Researcher: The target is an SMP-30/gluconolactonase/LRE-like region domain-containing protein from Hymenobacter: MTKPLFCALLLSFGCDGPAAQTPAAARFASSAEASSAAPAASPTRSSPYAFNRAAATYNLPPELAEISGIALAGPDRLAGVEDESGTLYFYNLRTQRIDSTVKFGPKGDYEDVARQGDAWLILRSDGTLFRRTATETTTHATGLTAANEPEGLTYDAASGQLLVACKSEAGAGLDDTKRAVYRLNPQTYQIEPKPAYVLDVPAILAADLGQQKGKKGPKVSQFAPSAVAIQPGTGHVFVLSARGNGLVELDKQGKVVAVQTLPPKLFPQPEGLTFARNGDLFISSEAGKKDGQGLVYRFTATAALN

The starting design is a 71-residue minibinder: MPNLTPIQRKILDLYQQAYATPPKSPERRAIYAELEEAKEEFFSPDEPGPSVKQLRREAERTGGAEYLARR

Here is the predicted structure of the unmutated complex.
Amino acid sequence: MTKPLFCALLLSFGCDGPAAQTPAAARFASSAEASSAAPAASPTRSSPYAFNRAAATYNLPPELAEISGIALAGPDRLAGVEDESGTLYFYNLRTQRIDSTVKFGPKGDYEDVARQGDAWLILRSDGTLFRRTATETTTHATGLTAANEPEGLTYDAASGQLLVACKSEAGAGLDDTKRAVYRLNPQTYQIEPKPAYVLDVPAILAADLGQQKGKKGPKVSQFAPSAVAIQPGTGHVFVLSARGNGLVELDKQGKVVAVQTLPPKLFPQPEGLTFARNGDLFISSEAGKKDGQGLVYRFTATAALN
Amino acid sequence: MPNLTPIQRKILDLYQQAYATPPKSPERRAIYAELEEAKEEFFSPDEPGPSVKQLRREAERTGGAEYLARR
Repeated sequence: MTKPLFCALLLSFGCDGPAAQTPAAARFASSAEASSAAPAASPTRSSPYAFNRAAATYNLPPELAEISGIALAGPDRLAGVEDESGTLYFYNLRTQRIDSTVKFGPKGDYEDVARQGDAWLILRSDGTLFRRTATETTTHATGLTAANEPEGLTYDAASGQLLVACKSEAGAGLDDTKRAVYRLNPQTYQIEPKPAYVLDVPAILAADLGQQKGKKGPKVSQFAPSAVAIQPGTGHVFVLSARGNGLVELDKQGKVVAVQTLPPKLFPQPEGLTFARNGDLFISSEAGKKDGQGLVYRFTATAALN
Repeated sequence: MPNLTPIQRKILDLYQQAYATPPKSPERRAIYAELEEAKEEFFSPDEPGPSVKQLRREAERTGGAEYLARR
């Protein structure tokens, strides 16, 4: 006899947007880093990564068939989470095996993982952030809720930026043509009141059309972020949408500088995105329903990063 | 999706209902509250078959990305 009143009372209306984070000391941040994806008055460029040909491909073992997110755990090691188990999996790129696991929490709906110093941060679909150290796990409310559908998480140690990308309601008074990437305070894990980046879906579609050179542009009727990562050499923000297989590169000011469609034959369900320190880009994809095998691809930049 | 358990069917149906309501509406908020309760039931016993994330994606595919779309 579970009373939904519990959950409803604690819910506190995520879909009203971020009114809920007023109590948190969303300090900082301040700025009017107001960059949204600007209208496509300026041309975009080709991506420095060629997504039709990976430098390496890793077939994941069955435990990771539903891989949801990845982060580097070292030069030859990825940390991964999958849909539900509450377990961090450490995958060794050289041996191509899971070499250890850490149970960080109960079964749940987990979306992404990031490394912050010696801790692992794990995002759950209700906007809860798990922080796992060697000795303990703590949970932190971010101010995002299930209505935002927070799915992407990244931390960049060089800039101190902790970002969460939202698949659905952007919050902050934004309409449904917008998607949001929020910056979190890296000590309290509360979102800043305004998104760090606002993605204008019509502008992204227009930028894709402006980049077409005989390529068949994807029909992205919606761009709905499912992963986010910061390129370490440029500080550019990459935002992945599994819906439409889209990958958008934003400069530091939030201007869209590249839009790509990931080949659907290689990426049945692209969900995870992370960079190595050398700028190599890792993208994970869940298994297609037929073969049941998760995949990770590694891409090396084929052109100068700018 | 064939062969869903009753709780999986409920979760799928709730996501489809949510995506058919306007963003930020009281109705959508109530549906999300019901979803969180259903997820607690789903995760308490170990249920085989599709995950909550797979059910959410199926609802997105069948309900469209539009809040008024019904399939």

What is the site like?

Modeller: Largely acidic. The binder's helix 3 points K53, R56 and R57 at target carboxylates, including D83, E111, E151 and E271, while its helix 2 lies along target A146, A147 and the K107–D109 loop. All structures and outcomes here are predictions, so real binding may differ.

Researcher: Binder K53 hydrogen-bonds to target S68 and pairs with D83 and E111; R29 has no steady partner. How would R29P with K53E fare against the baseline, the best design so far?

Modeller: Likely worse, with no reliable pose. Glutamate among acids should be repelled, and proline may disrupt helix 2, so either could be responsible.

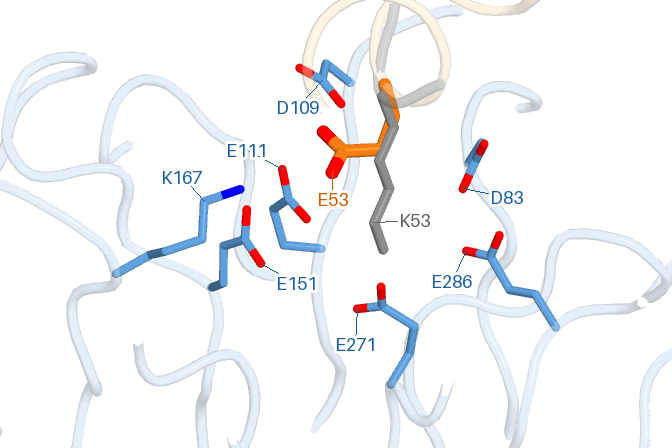
K53E overlaid on the earlier pose near target D83 and E111, with the old side chain gray, the new one orange and target residues blue. Throughout, dashed lines are the polar contacts of just the one model drawn; the text goes by what most predictions agree on, which may be fewer bonds.

Researcher: K39, in helix 2, forms a salt bridge with target D109. Verdict on K39R?

Modeller: Predicted neutral. Arginine preserves the charge, but the pose is too uncertain to say whether the bridge survives.

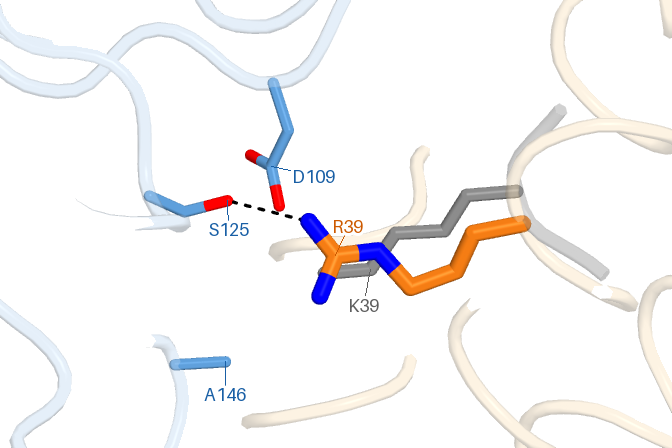
K39R with target D109, S125 and A146.

Researcher: F43, further along, rests against target E84, K107, G108 and D109. Is F43N worse at binding?

Modeller: No, it's predicted to be better, and becomes the baseline. N43 touches only K107, and the binder loses its K39–D109, V52–E84 and K53–D83 polar links. Those losses don't explain a gain, though a small polar residue may suit this charged patch better than a ring.

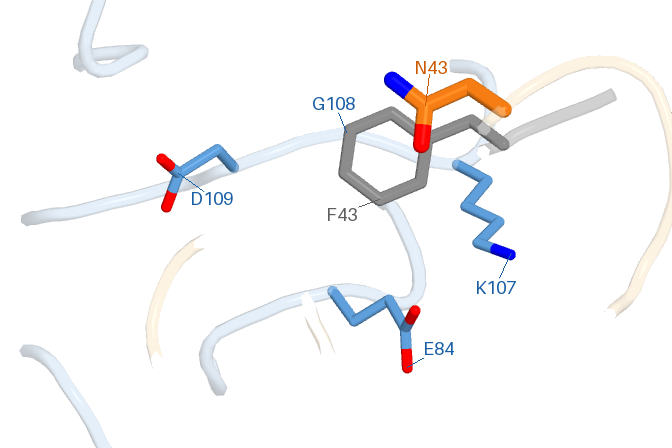
F43N with target E84, K107, G108 and D109.

Researcher: Loop residue P23 now lies against target E169. Which way does affinity move with P23M?

Modeller: Sharply upward in the prediction, so it is carried forward. M23 contacts target S168 and D176, probably because its long, flexible side chain covers surface that proline cannot reach. Binder Y32 gains a hydrogen bond to E149 and K39 regains D109, while R28 loses a bridge to E169.

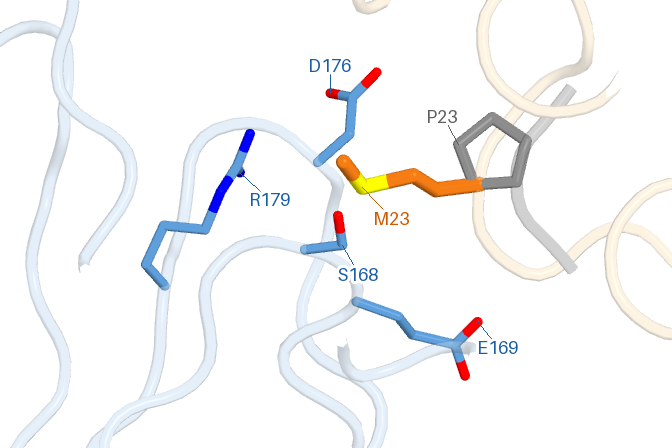
P23M with target S168, E169, D176 and R179.

Researcher: Besides that hydrogen bond, Y32 leans on target A146, A147 and E149. How would Y32F fare?

Modeller: Likely better, giving a new baseline. The ring keeps its packing without the hydroxyl, suggesting that nonpolar contact with the alanines matters more than the bond. Binder R28 gains a hydrogen bond to S168, and K53 loses a bridge to E271.

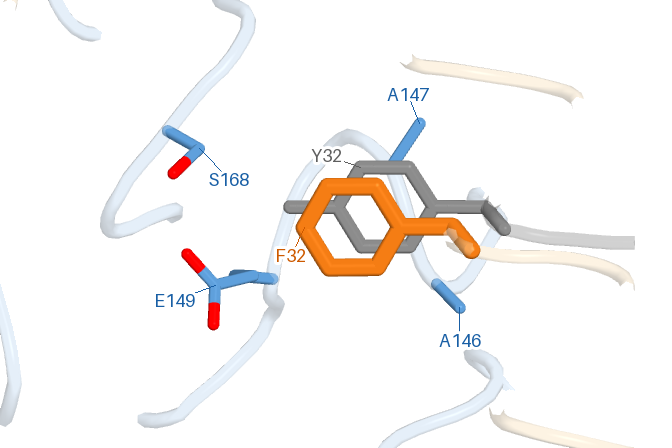
Y32F with target A146, A147 and E149.

Researcher: A65, in helix 4, grazes target R243. Verdict on A65E?

Modeller: Neutral by prediction. The glutamate finds no lasting partner, not even that arginine, so A65 stays.

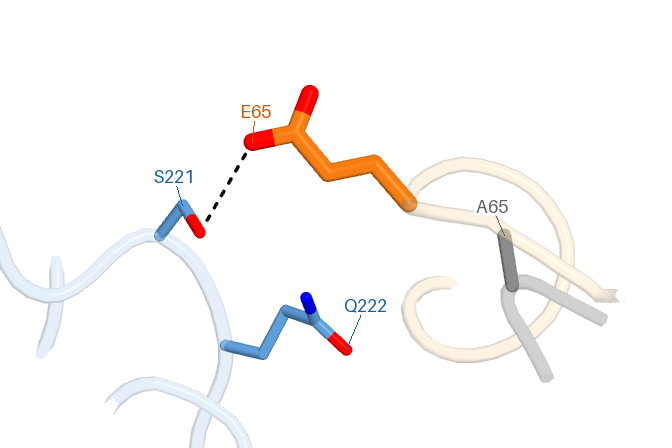
A65E with target S221 and Q222.

Researcher: R28 has its bond to target S168, while Y67 in helix 4 has no regular contact. Is R28M with Y67M worse?

Modeller: Yes, it's predicted to be worse. M28 only brushes target A147, and M67 stays unengaged. Losing a polar side chain near S168 may hurt, but so might altering helix 4.

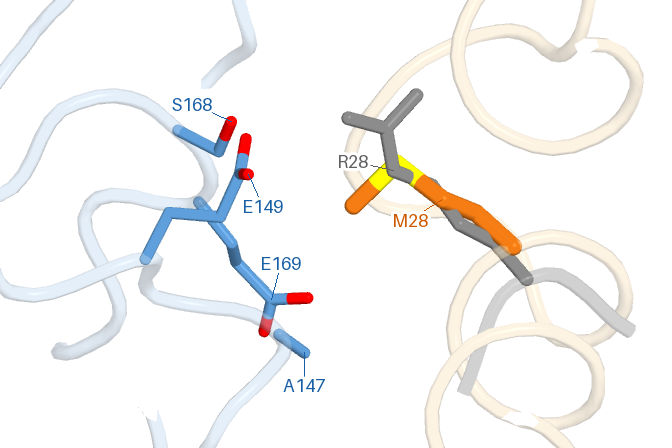
R28M with target A147, E149, S168 and E169.

Researcher: Q16, in helix 1, makes no lasting target contact. Where does affinity go with Q16L?

Modeller: It's expected to stay put. Leucine makes none either, although the pose shifts and binder K53 regains E271.

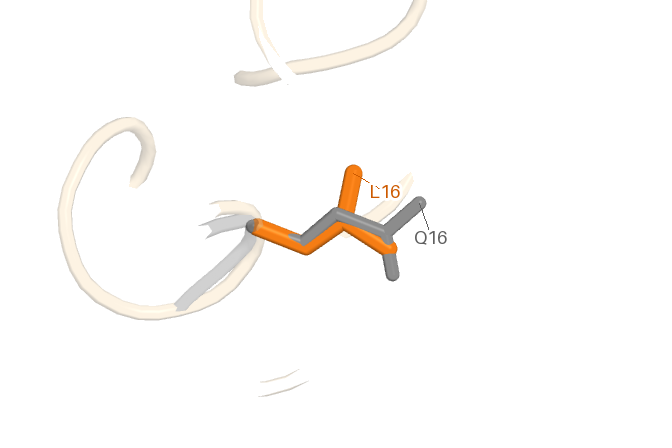
Q16L, with the old binder overlaid on the new pose and no target residue close enough to draw.

Researcher: R61, in helix 3, also lacks a steady partner. How would R61H fare?

Modeller: Likely on par. Histidine finds no partner either, so this charge seems dispensable.

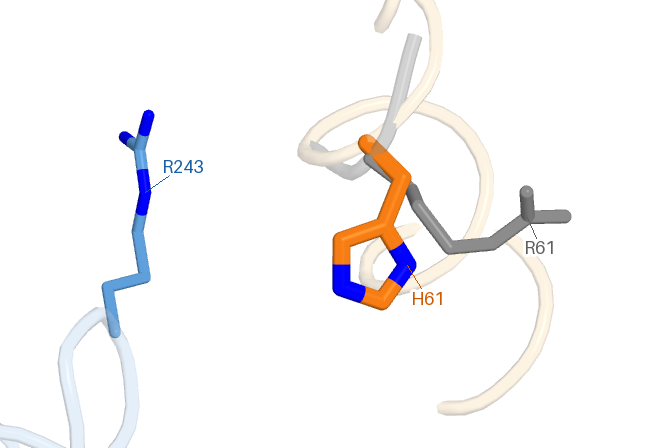
R61H with target R243.

Researcher: Take those same arginines, R28 bonded to target S168 and R61 free. Verdict on R28H with R61Y?

Modeller: Computed as neutral. H28 settles against target A147, and Y61 stays free. Binder M23 gains a backbone bond to D176 as K24 loses one to L174. The S168 bond thus looks replaceable, and its loss alone may not explain the earlier methionine result.

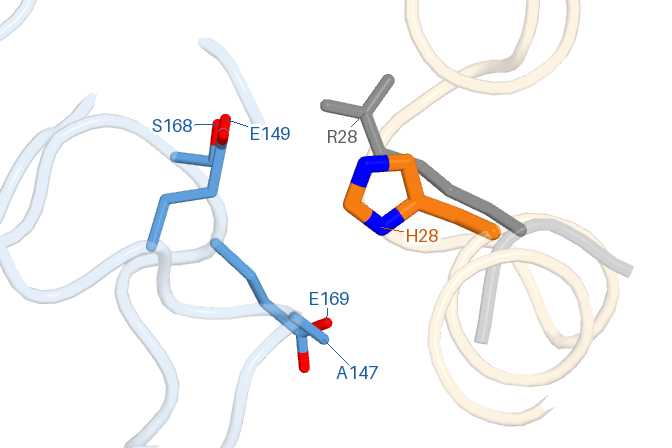
R28H with target A147, E149, S168 and E169.

Researcher: Q54, in helix 3, touches and hydrogen-bonds to target E66. Is Q54N worse?

Modeller: No, they're predicted to be comparable. The shorter amide still bonds to E66, which is probably enough.

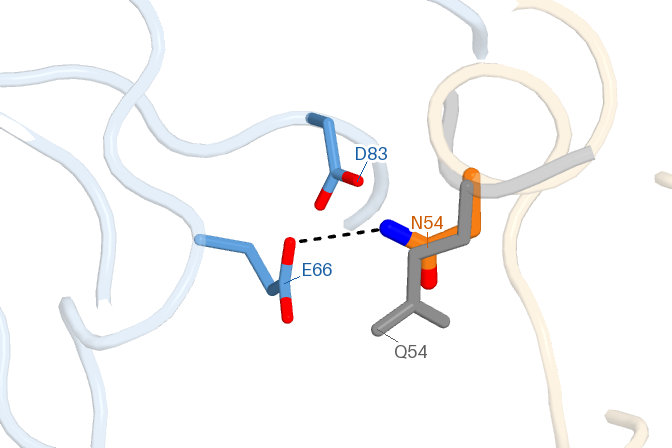
Q54N with target E66 and D83.

Researcher: R57 lies against target Q269 and bridges to E271 and E286. Which way does affinity move with R57H?

Modeller: Essentially nowhere, as modelled. H57 keeps the Q269 contact and hydrogen-bonds to E271, so a polar ring can apparently stand in for arginine. The baseline is unchanged.

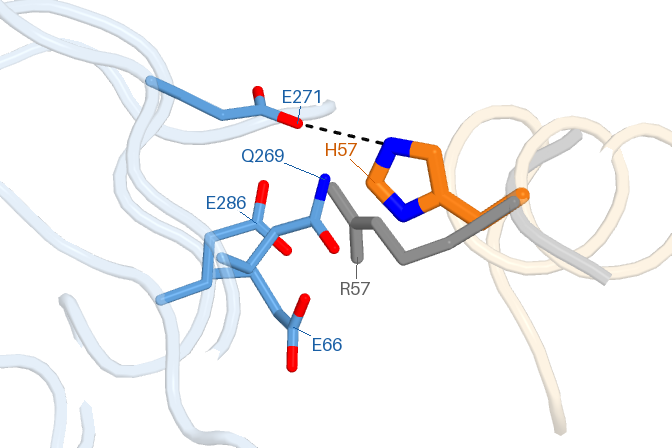
R57H with target Q269, E271 and E286.

Researcher: Beside R57 and its partners, R56 bridges to target D109, E111 and E151, close to the like charge of K167. How would R56M with R57I fare?

Modeller: Likely worse. The pose shifts, M56 merely skims target E149, E151 and K167, and I57 keeps only Q269. Nonpolar side chains presumably leave the acids uncompensated, though this step cannot separate the two mutations.

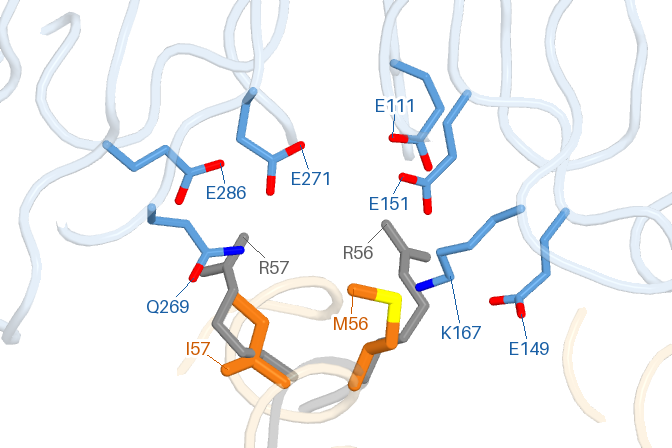
R56M and R57I with target E111, E151, K167, Q269, E271 and E286.

Researcher: Loop residue K24 touches target E169, bonds to it through its own backbone, and also bonds to the backbone of L174. P45, in helix 2, has no steady contact. Verdict on K24G with P45K?

Modeller: Predicted beneficial, and both join the baseline. G24 hardly reaches E169 and K45 has no steady partner, so contacts don't explain it. Glycine might relax the loop, or lysine might favor the helix and complement the acidic target.

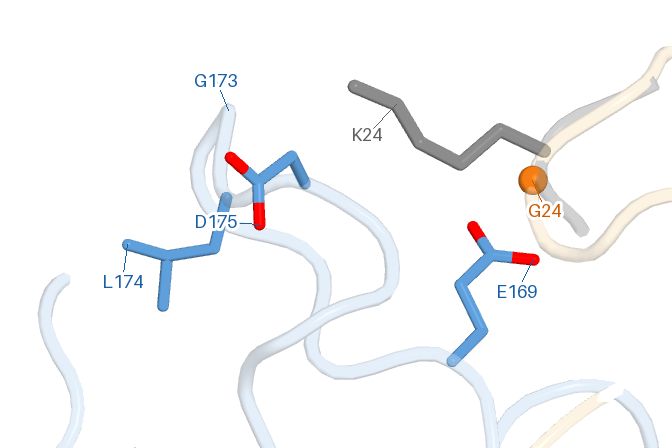
K24G with target E169, G173, L174 and D175.

Researcher: The terminal R71 has no stable target contact. Is R71N worse?

Modeller: No, the prediction is comparable. N71 is equally unengaged, and binder E60 loses contact with R243 at no evident cost.

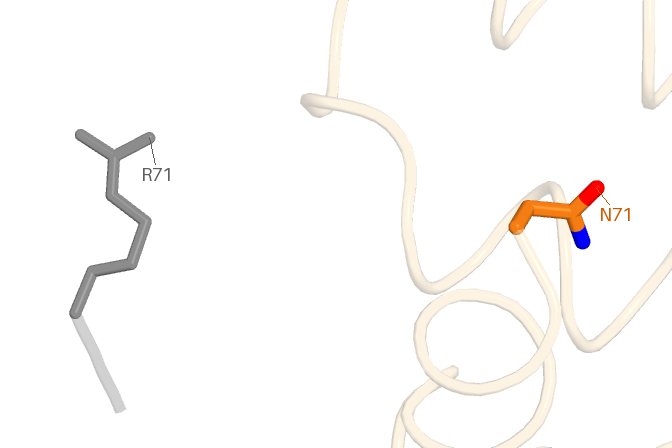
R71N, with the old binder overlaid on the new pose and no target residue close enough to draw.

Researcher: R29 now bridges to target E169, and loop residue E47 grazes K107. Where does affinity go with R29V and E47D?

Modeller: It's predicted to hold level. V29 just brushes E169, and D47 still grazes K107. Binder R28 takes over the bridge and G24's backbone bonds to E169, which may compensate.

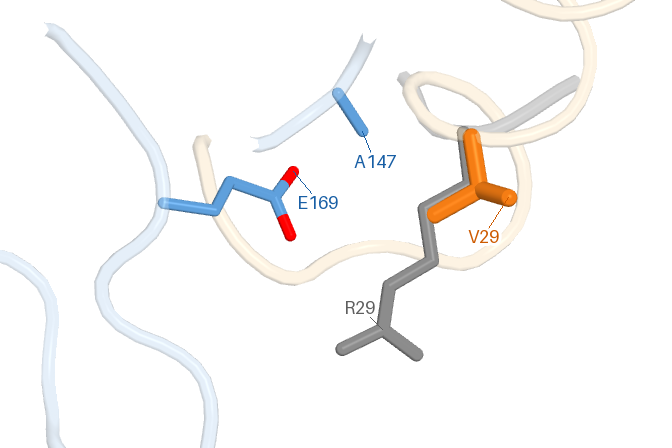
R29V with target A147 and E169.

Researcher: E60, in helix 3, pairs with target K167 and touches R243; A65 now has no steady contact. How would E60W with A65Q fare?

Modeller: Likely on par. W60 lies against target S221 and R243, Q65 stays free, and binder N43 gains contact with G108. Added packing may offset the lost bridge. Neither mutation is kept.

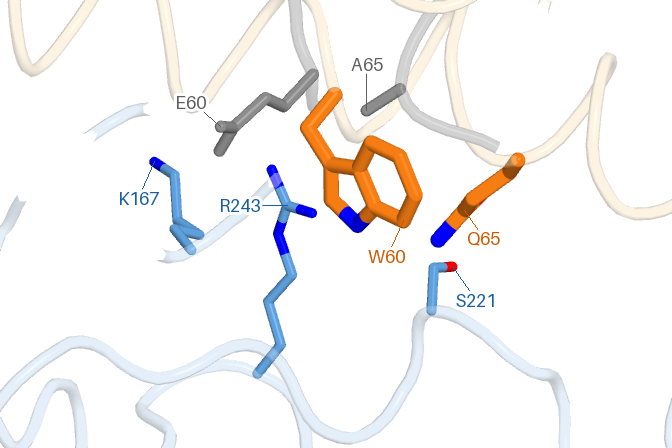
E60W and A65Q with target K167, S221 and R243.

Researcher: Which design is best overall?

Modeller: The one carrying P23M, K24G, Y32F, F43N and P45K. It is predicted to bind far better than the start, with a confidently modelled interface: MPNLTPIQRKILDLYQQAYATPMGSPERRAIFAELEEAKEEFNSKDEPGPSVKQLRREAERTGGAEYLARR

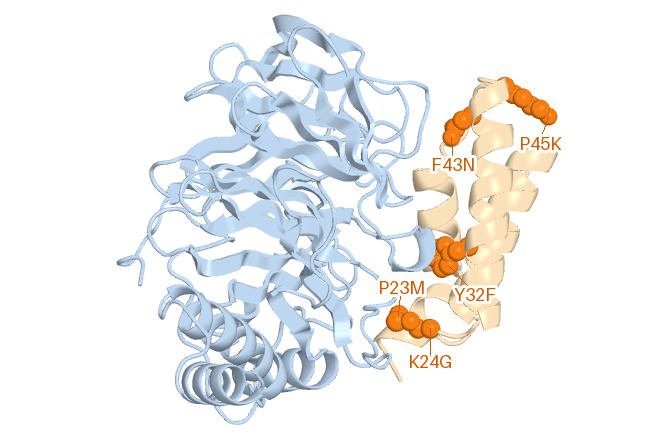
The final complex, with the target pale blue, the binder pale orange and side chains that differ from the start as orange spheres.

Researcher: So what does this target want from a binder?

Modeller: The predictions favor positive side chains facing its acids: binder K53 by D83 and E286, R56 by D109, E111 and E151, and R57 by E271 and E286, where histidine also serves. Binder K39 pairs with D109, and Y19 hydrogen-bonds to E149.

Around that core, they favor methionine at binder position 23 against the target's S168–R179 stretch, phenylalanine at 32 over A146 and A147, and small, polar asparagine at 43 beside K107. G24 and K45 are supported only as a pair, and the substitutions at 16, 61, 65 and 71 offer no gain.

They disfavor making 56 and 57 both nonpolar, combining glutamate at 53 with proline at 29, and placing methionine at both 28 and 67.